# Side-chain changes in a nanobody against Hfq

The target was the bacterial RNA-binding protein Hfq.

Target sequence: MAKGQSLQDPFLNTLRKEHIPVAIYLVNGIKLQGQIESFDQFVILLKNTVSQMVYKHAISTVVPTRPFSILPPSE

Starting nanobody, numbered sequentially along the chain: QVQLQESGGGLVQPGGSLRLSCAASGFTSDIAILSWVRQAPGEGREWVSYISLAVGETYYADSVKGRFTIARDNVKNTLYLLMDSLKSDDTAVYYCARRLYRWSISHGNYNEIVWGQGTQVTVSS

Co-folded model of the target and the binder:
Amino acid sequence: MAKGQSLQDPFLNTLRKEHIPVAIYLVNGIKLQGQIESFDQFVILLKNTVSQMVYKHAISTVVPTRPFSILPPSE
Amino acid sequence: QVQLQESGGGLVQPGGSLRLSCAASGFTSDIAILSWVRQAPGEGREWVSYISLAVGETYYADSVKGRFTIARDNVKNTLYLLMDSLKSDDTAVYYCARRLYRWSISHGNYNEIVWGQGTQVTVSS
């Protein structure tokens, strides 16, 4: 219901909602693994054994590590 | 452009074994997910097993866990499904698939899936 007001990216939101494990590649070459707990326009909160804030501008790529349903393309 | 070709299907008795192969031509990304998906007549497609190349982890559906093994030969660019203790409900067309999902702030999301043409596995007494 409150889709557009609290969520910026349908792809990231699907990963969060379905608890899809992800790898996050940082621009400095570091790879993080976990599940997306939450996110906003600036950060992703990544959960594994701990929760850590990952600044979106430090991210090169986020990739899921298991198959999932995908939201319709944005056109 | 990636193309996938399955082989190794056939008719087998219950309790038997088969090894399916999926040869990939073209570039396979090191962050792709390689999967086996099956479809019985009149049914939807069901995830059987996958391997995440990003983290090197494998997954099996509960219905095949302990009986099926997914493996990859990076040199031959070939994905395998080793199927043991086959049952009649394993009868299906088996497809391999390569999925590339990624998100970046610069390029947004990217979602591509390539399917093979399928290989028939029939388990019948």

All structures and binding outcomes described here were computed predictions, and none was measured.

## 1. V55N and Y101I

In the starting nanobody, the first template, Val55 in CDR2 touched target Gln33 and Thr65, while Tyr101 in CDR3 lay against target Phe11, Pro64 and Phe68. Together, V55N and Y101I were expected to leave affinity about the same, so the template was kept. Asn55 hydrogen-bonded to target Gln33, and Ile101 retained the tyrosine's three partners, which may explain the tolerance.

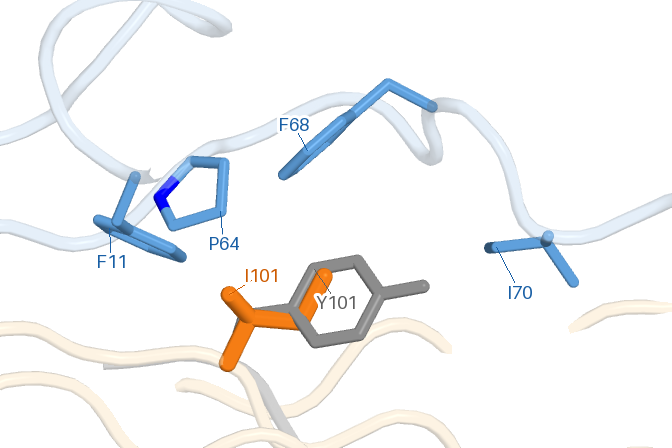
Y101I near Hfq Phe11, Pro64, Phe68 and Ile70, with the old side chain gray, the new one orange and target residues blue. Only one of the repeated predictions is pictured each time, with dashes for its possible hydrogen bonds; the description keeps to bonds found in a majority of the models.

## 2. A54Y

The backbone of CDR2 Ala54 hydrogen-bonded to target Lys31. A54Y was expected to reduce affinity and was dropped. The variant could not be placed reliably on Hfq, perhaps because the ring needed more room than this close backbone approach allowed.

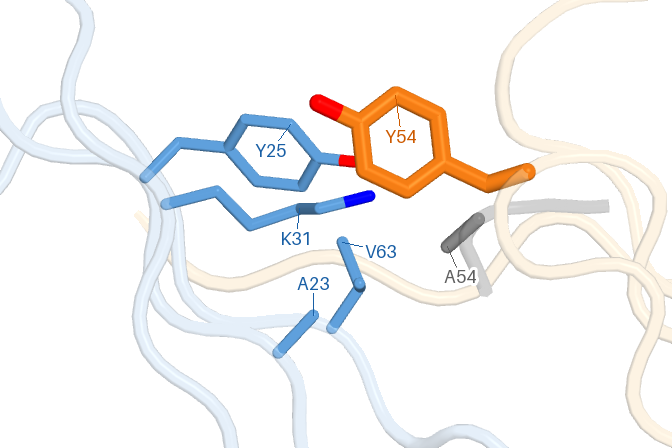
A54Y laid onto the template's pose, near Hfq Ala23, Tyr25, Lys31 and Val63.

## 3. A54L

A54L put leucine at the same position beside target Lys31. Reduced affinity was predicted, and alanine stayed. Again no dependable binding geometry emerged, suggesting that bulk, whether aromatic or aliphatic, was the difficulty.

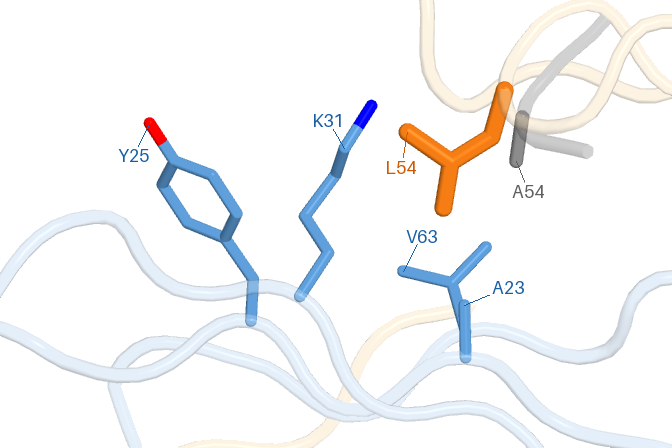
A54L near Hfq Ala23, Tyr25, Lys31 and Val63.

## 4. L53T

Leu53 in CDR2 had no consistent contact with Hfq. L53T was expected to reduce affinity and was set aside. The modelled complex was too uncertain for contacts to explain this, though leucine may have supported the loop's shape.

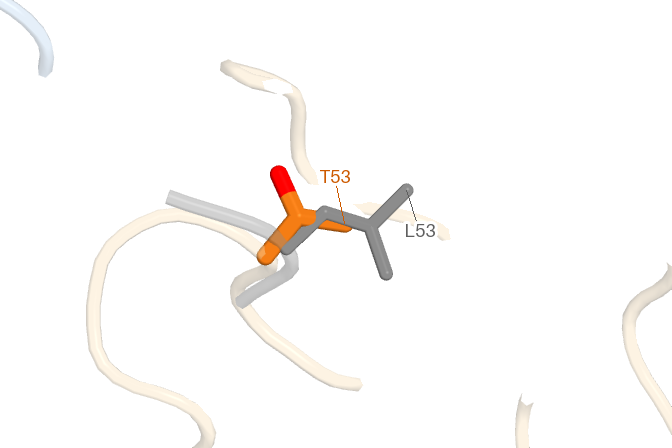
L53T, with no Hfq residue close enough to be drawn.

## 5. W103M and S106R

W103M and S106R both altered CDR3. Trp103 had touched target Asp9, Phe11, Leu12, Lys56 and Val62, hydrogen-bonding to Asp9, whereas Ser106 had no regular partner. The pair was expected to enhance affinity, and this variant became the template.

Met103 kept target Phe11, Leu12 and a backbone-to-backbone hydrogen bond with Val62, while Arg106 grazed target Val27 and Ser60. Elsewhere, binder Tyr101 gained a hydrogen bond to the backbone of target Phe11. The loop may have settled differently, but neither change could be credited alone.

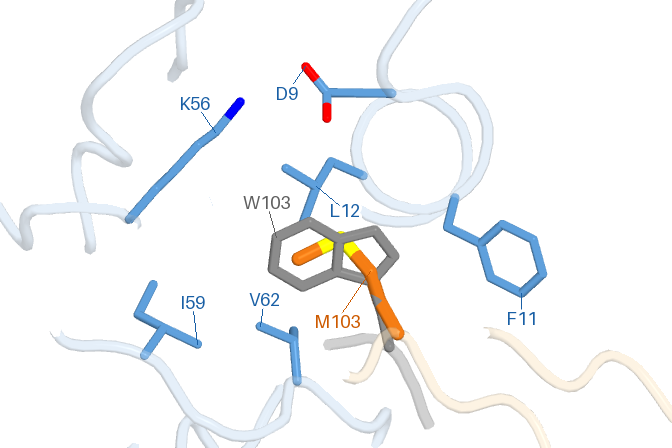
W103M among Hfq Asp9, Phe11, Leu12, Lys56, Ile59 and Val62.

## 6. I31Y, R99Q and M103W

Ile31 in CDR1 rested on target Tyr25 and Val63. In CDR3, Arg99 met target Phe68, and Met103 met target Phe11, Leu12 and Val62. Combining I31Y, R99Q and M103W was predicted to enhance affinity, and all three were carried forward.

Tyr31 kept the isoleucine's partners, Gln99 touched target Pro67 and hydrogen-bonded to the Phe68 backbone, and Trp103 added target Lys56 and Ile59. These gains plausibly outweighed losses that included binder Tyr101's hydrogen bond, although their separate shares were unknown.

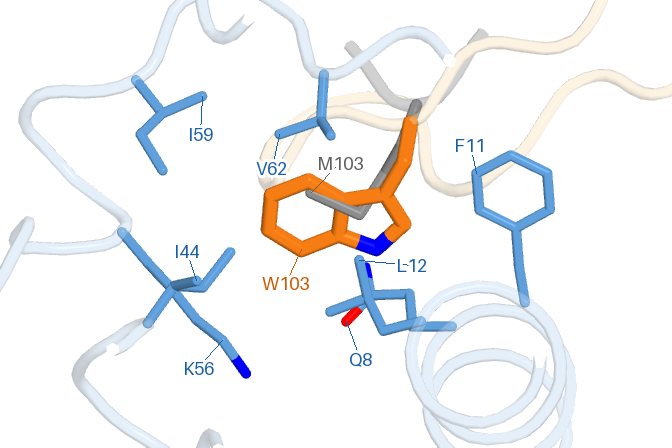
M103W among Hfq Phe11, Leu12, Lys56, Ile59 and Val62.

## 7. I33M and N109V

Ile33 in CDR1 lay along target Thr65, Arg66 and Pro67, and Asn109 in CDR3 touched target Phe11. I33M with N109V was expected to reduce affinity sharply, leaving the template in place. Both new residues kept those partners, while binder Gln99 lost target Pro67. So small a difference in contacts did not explain the size of the decline.

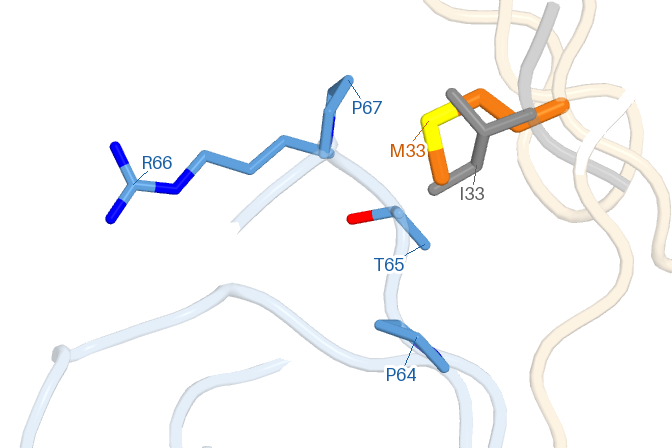
I33M beside Hfq Pro64, Thr65, Arg66 and Pro67.

## 8. Y50E and Q99M

Y50E replaced a CDR2 ring lying against target Arg66 and Pro67, and Q99M replaced the glutamine that touched target Pro67 and bonded to the Phe68 backbone. A large reduction in affinity was predicted, and neither was kept. No trustworthy complex emerged. Removing a ring suited to covering proline along with a hydrogen-bonding amide may have undermined the hold on this target loop.

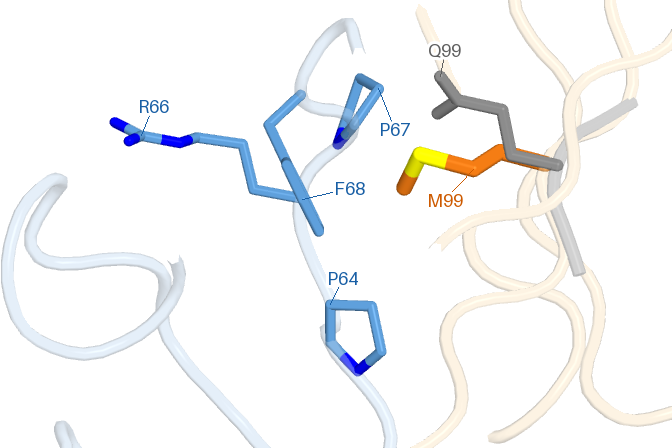
Q99M laid onto the template's pose, near Hfq Pro64, Arg66, Pro67 and Phe68.

## 9. I105T

Ile105 in CDR3 leaned on the target's helical residues Lys56 and His57. I105T was expected to enhance affinity greatly and joined the template.

Thr105 itself had no persistent target contact. However, binder Tyr101 regained its hydrogen bond to the target Phe11 backbone and touched Leu15, and binder Arg102 reached target Val63. Withdrawing a hydrophobic side chain from two polar residues may have let the rest of CDR3 seat better. Giving up a contact can thus benefit the wider interface.

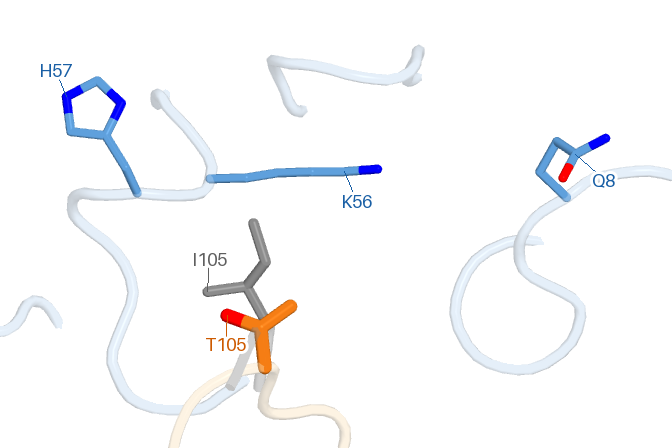
I105T near Hfq Gln8, Lys56 and His57.

## 10. Y31F and R106M

Binder Tyr31 now covered target Tyr25, Thr61 and Val63, while binder Arg106 touched target Val27 and hydrogen-bonded to the His57 backbone. Y31F with R106M was expected to reduce affinity markedly and was discarded.

Phe31 kept all three partners, but Met106 only brushed target Val27 and Ile59, and binder Tyr101 lost its hydrogen bond and its contact with target Leu15. The missing hydroxyl, the missing arginine hydrogen bond or both could have been responsible.

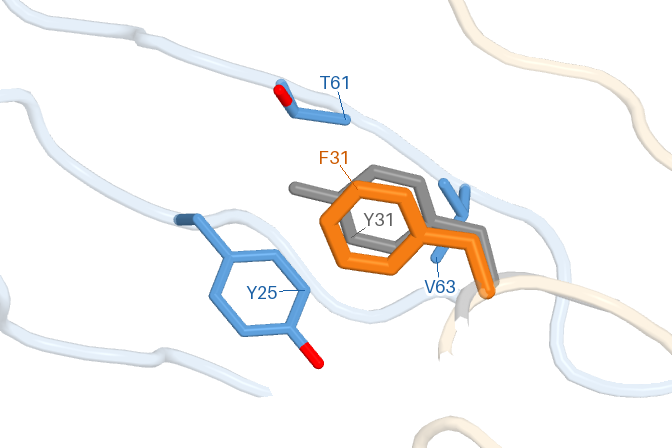
Y31F against Hfq Tyr25, Thr61 and Val63.

## 11. Y31I

Y31I alone returned isoleucine to the CDR1 position over target Tyr25, Thr61 and Val63. Predicted affinity was greatly reduced, so tyrosine stayed. Ile31 did not reach target Thr61, binder Ala54 lost its packing against target Tyr25, and binder Tyr101 lost its bond to target Phe11 and contact with Leu15. By spanning these strands, Tyr31 probably helped position the other loops too.

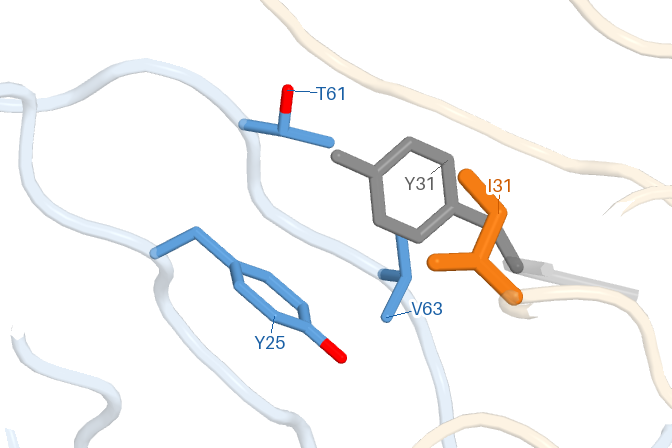
Y31I against Hfq Tyr25, Thr61 and Val63.

## 12. N109R and I113R

In CDR3, Asn109 touched target Phe11 and Ile113 touched target Ile70. N109R plus I113R was expected to reduce affinity substantially and was not adopted. Arg109 still met target Phe11 and Arg113 hydrogen-bonded to target Ser69, but binder Gln99 and Tyr101 lost their bonds to the target backbone. Long, charged side chains may have been a poor match for these hydrophobic partners.

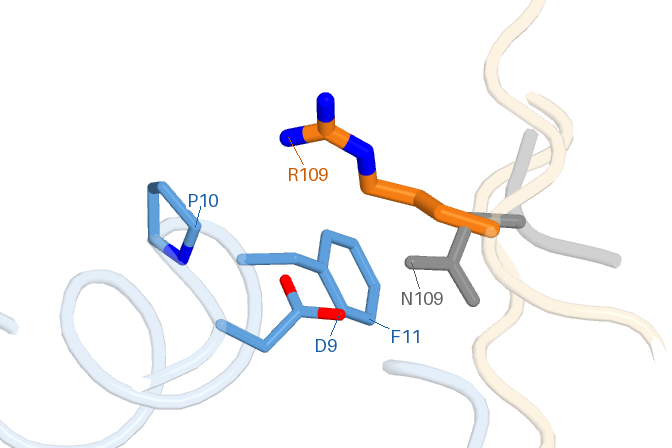
N109R near Hfq Asp9, Pro10 and Phe11.

## 13. Y31V and S52H

Y31V shortened the side chain covering target Tyr25, Thr61 and Val63, and S52H enlarged a CDR2 residue touching target Thr65. The prediction was for much reduced affinity, and the template stood.

Val31 retained only target Val63. His52 added a hydrogen bond to the target Pro64 backbone, but binder Ala54 lost its backbone bonds to target Tyr25 and Lys31. Either change might have shifted CDR2 away from the strands.

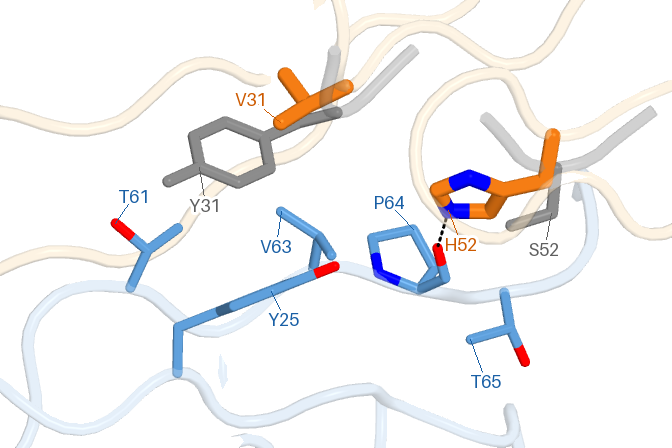
S52H and Y31V near Hfq Tyr25, Thr61, Val63, Pro64 and Thr65.

## 14. Y31L

Y31L exchanged the ring over target Tyr25, Thr61 and Val63 for leucine. It was expected to reduce affinity steeply and was dropped. Like isoleucine, Leu31 missed target Thr61, with the same losses at binder Ala54 and Tyr101. Hydrophobicity apparently could not substitute for tyrosine's reach.

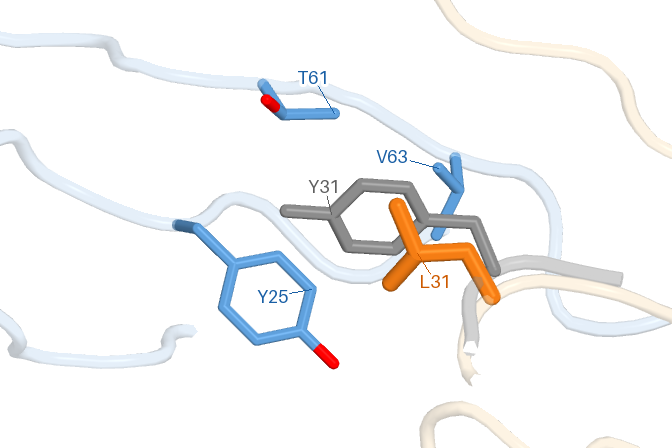
Y31L against Hfq Tyr25, Thr61 and Val63.

## 15. Y101G, H107L and I113E

This variant combined Y101G, H107L and I113E in CDR3. Tyr101 had contacted target Phe11, Leu15, Pro64 and Phe68, His107 had skimmed target Ser60 and Thr61, and Ile113 had met target Ile70. The changes were expected to reduce affinity, and none was retained. Gly101 and Leu107 made only glancing contacts and Glu113 no lasting one, so lost hydrophobic packing was a likely cause.

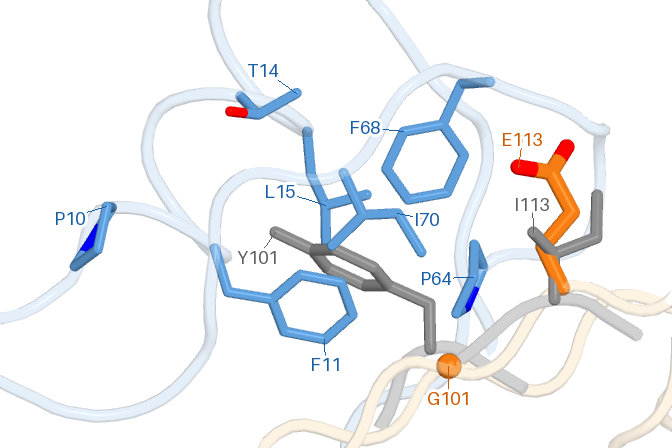
Y101G and I113E near Hfq Phe11, Leu15, Pro64, Phe68 and Ile70.

## 16. Y101V

Y101V altered only the tyrosine that bonded to the target Phe11 backbone and nestled among Phe11, Leu15, Pro64 and Phe68. A large reduction in affinity was expected, so Tyr101 remained.

Val101 reached only target Pro64 and Phe68, apparently too short to bridge to the helix. Isoleucine had been tolerated alongside V55N in variant 1, perhaps because tyrosine in that template had neither the hydrogen bond nor the target Leu15 contact to lose.

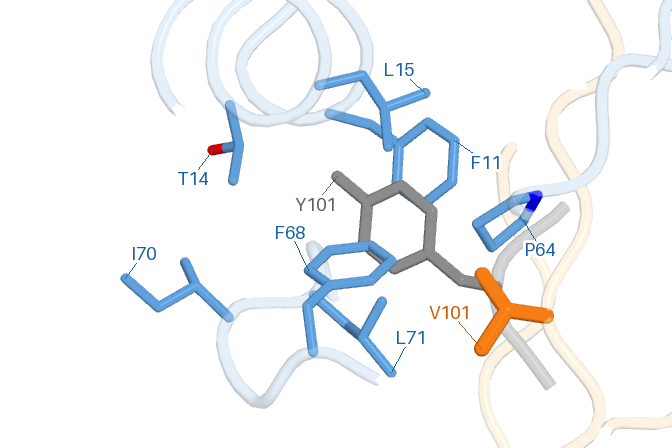
Y101V near Hfq Phe11, Thr14, Leu15, Pro64 and Phe68.

## 17. Y31L and Y101V

Y31L and Y101V replaced both the tyrosine on the target's strands and the one between its Phe11 helix and Phe68 loop. The pair was expected to reduce affinity strongly and was set aside. Leu31 missed target Thr61, and Val101 touched target Phe11 without the hydrogen bond or the Leu15 contact. Neither change appeared to compensate for the other.

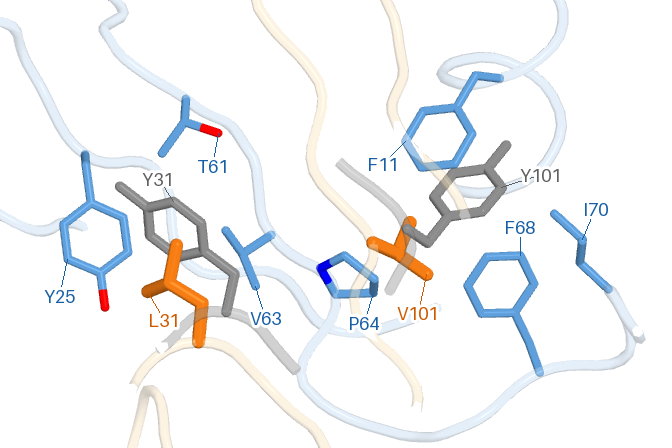
Y101V and Y31L near Hfq Phe11, Tyr25, Thr61, Val63, Pro64 and Phe68.

## 18. Y31V, A54V and Y101M

Y31V and Y101M replaced the same tyrosines, while A54V enlarged the residue whose backbone bonded to target Tyr25 and Lys31. Greatly reduced affinity was predicted, and the template was kept.

Val31 scarcely reached target Val63, Val54 touched target Val63 and Thr65 without its former backbone bonds, and Met101 lacked the tyrosine's hydrogen bond. Nonpolar contact seemingly could not replace these directional interactions.

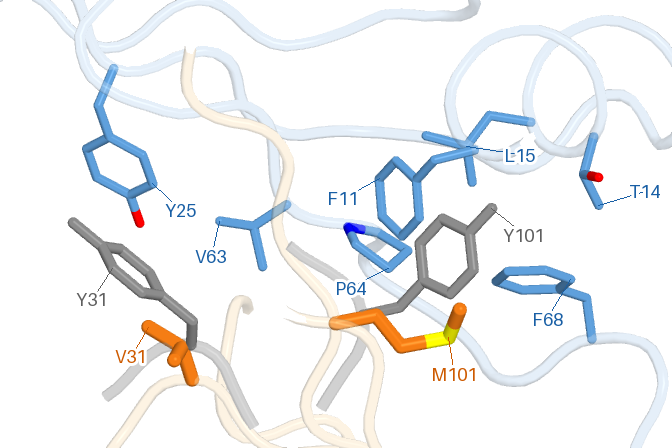
Y101M and Y31V near Hfq Phe11, Leu15, Tyr25, Val63, Pro64 and Phe68.

## What the predictions favored against Hfq

The best design was variant 9, which carried I31Y, R99Q, I105T and S106R and was expected to enhance affinity greatly over the start. Its interface was modelled with confidence.

Final sequence: QVQLQESGGGLVQPGGSLRLSCAASGFTSDYAILSWVRQAPGEGREWVSYISLAVGETYYADSVKGRFTIARDNVKNTLYLLMDSLKSDDTAVYYCARQLYRWSTRHGNYNEIVWGQGTQVTVSS

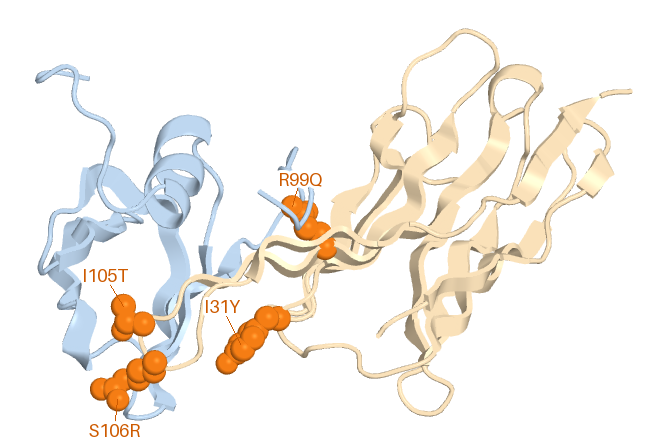
The final complex, with Hfq pale blue, the nanobody pale orange and side chains differing from the start as orange spheres.

The predictions most clearly favored tyrosine at binder position 31, spanning target Tyr25, Thr61 and Val63, tyrosine at 101, bridging target Phe11 and Leu15 to Pro64 and Phe68, and small, polar threonine over isoleucine at 105. Single changes also supported keeping binder Leu53 and a small Ala54, whose backbone bonded to target Tyr25 and Lys31.

Other preferences rested on combined changes and were less certain. Binder Trp103 covered target Phe11, Leu12 and Val62, although methionine preserved the same backbone pairing. Binder Gln99 and Arg106 supplied hydrogen bonds to the target backbone, binder Ile33 and Tyr50 covered the target loop around Pro67, and binder Asn109 and Ile113 met target Phe11 and Ile70, respectively.

The predictions disfavored bulk at binder position 54, aliphatic replacements at 31, valine at 101, and combinations that placed charged side chains beside the target's hydrophobic Phe11 and Ile70.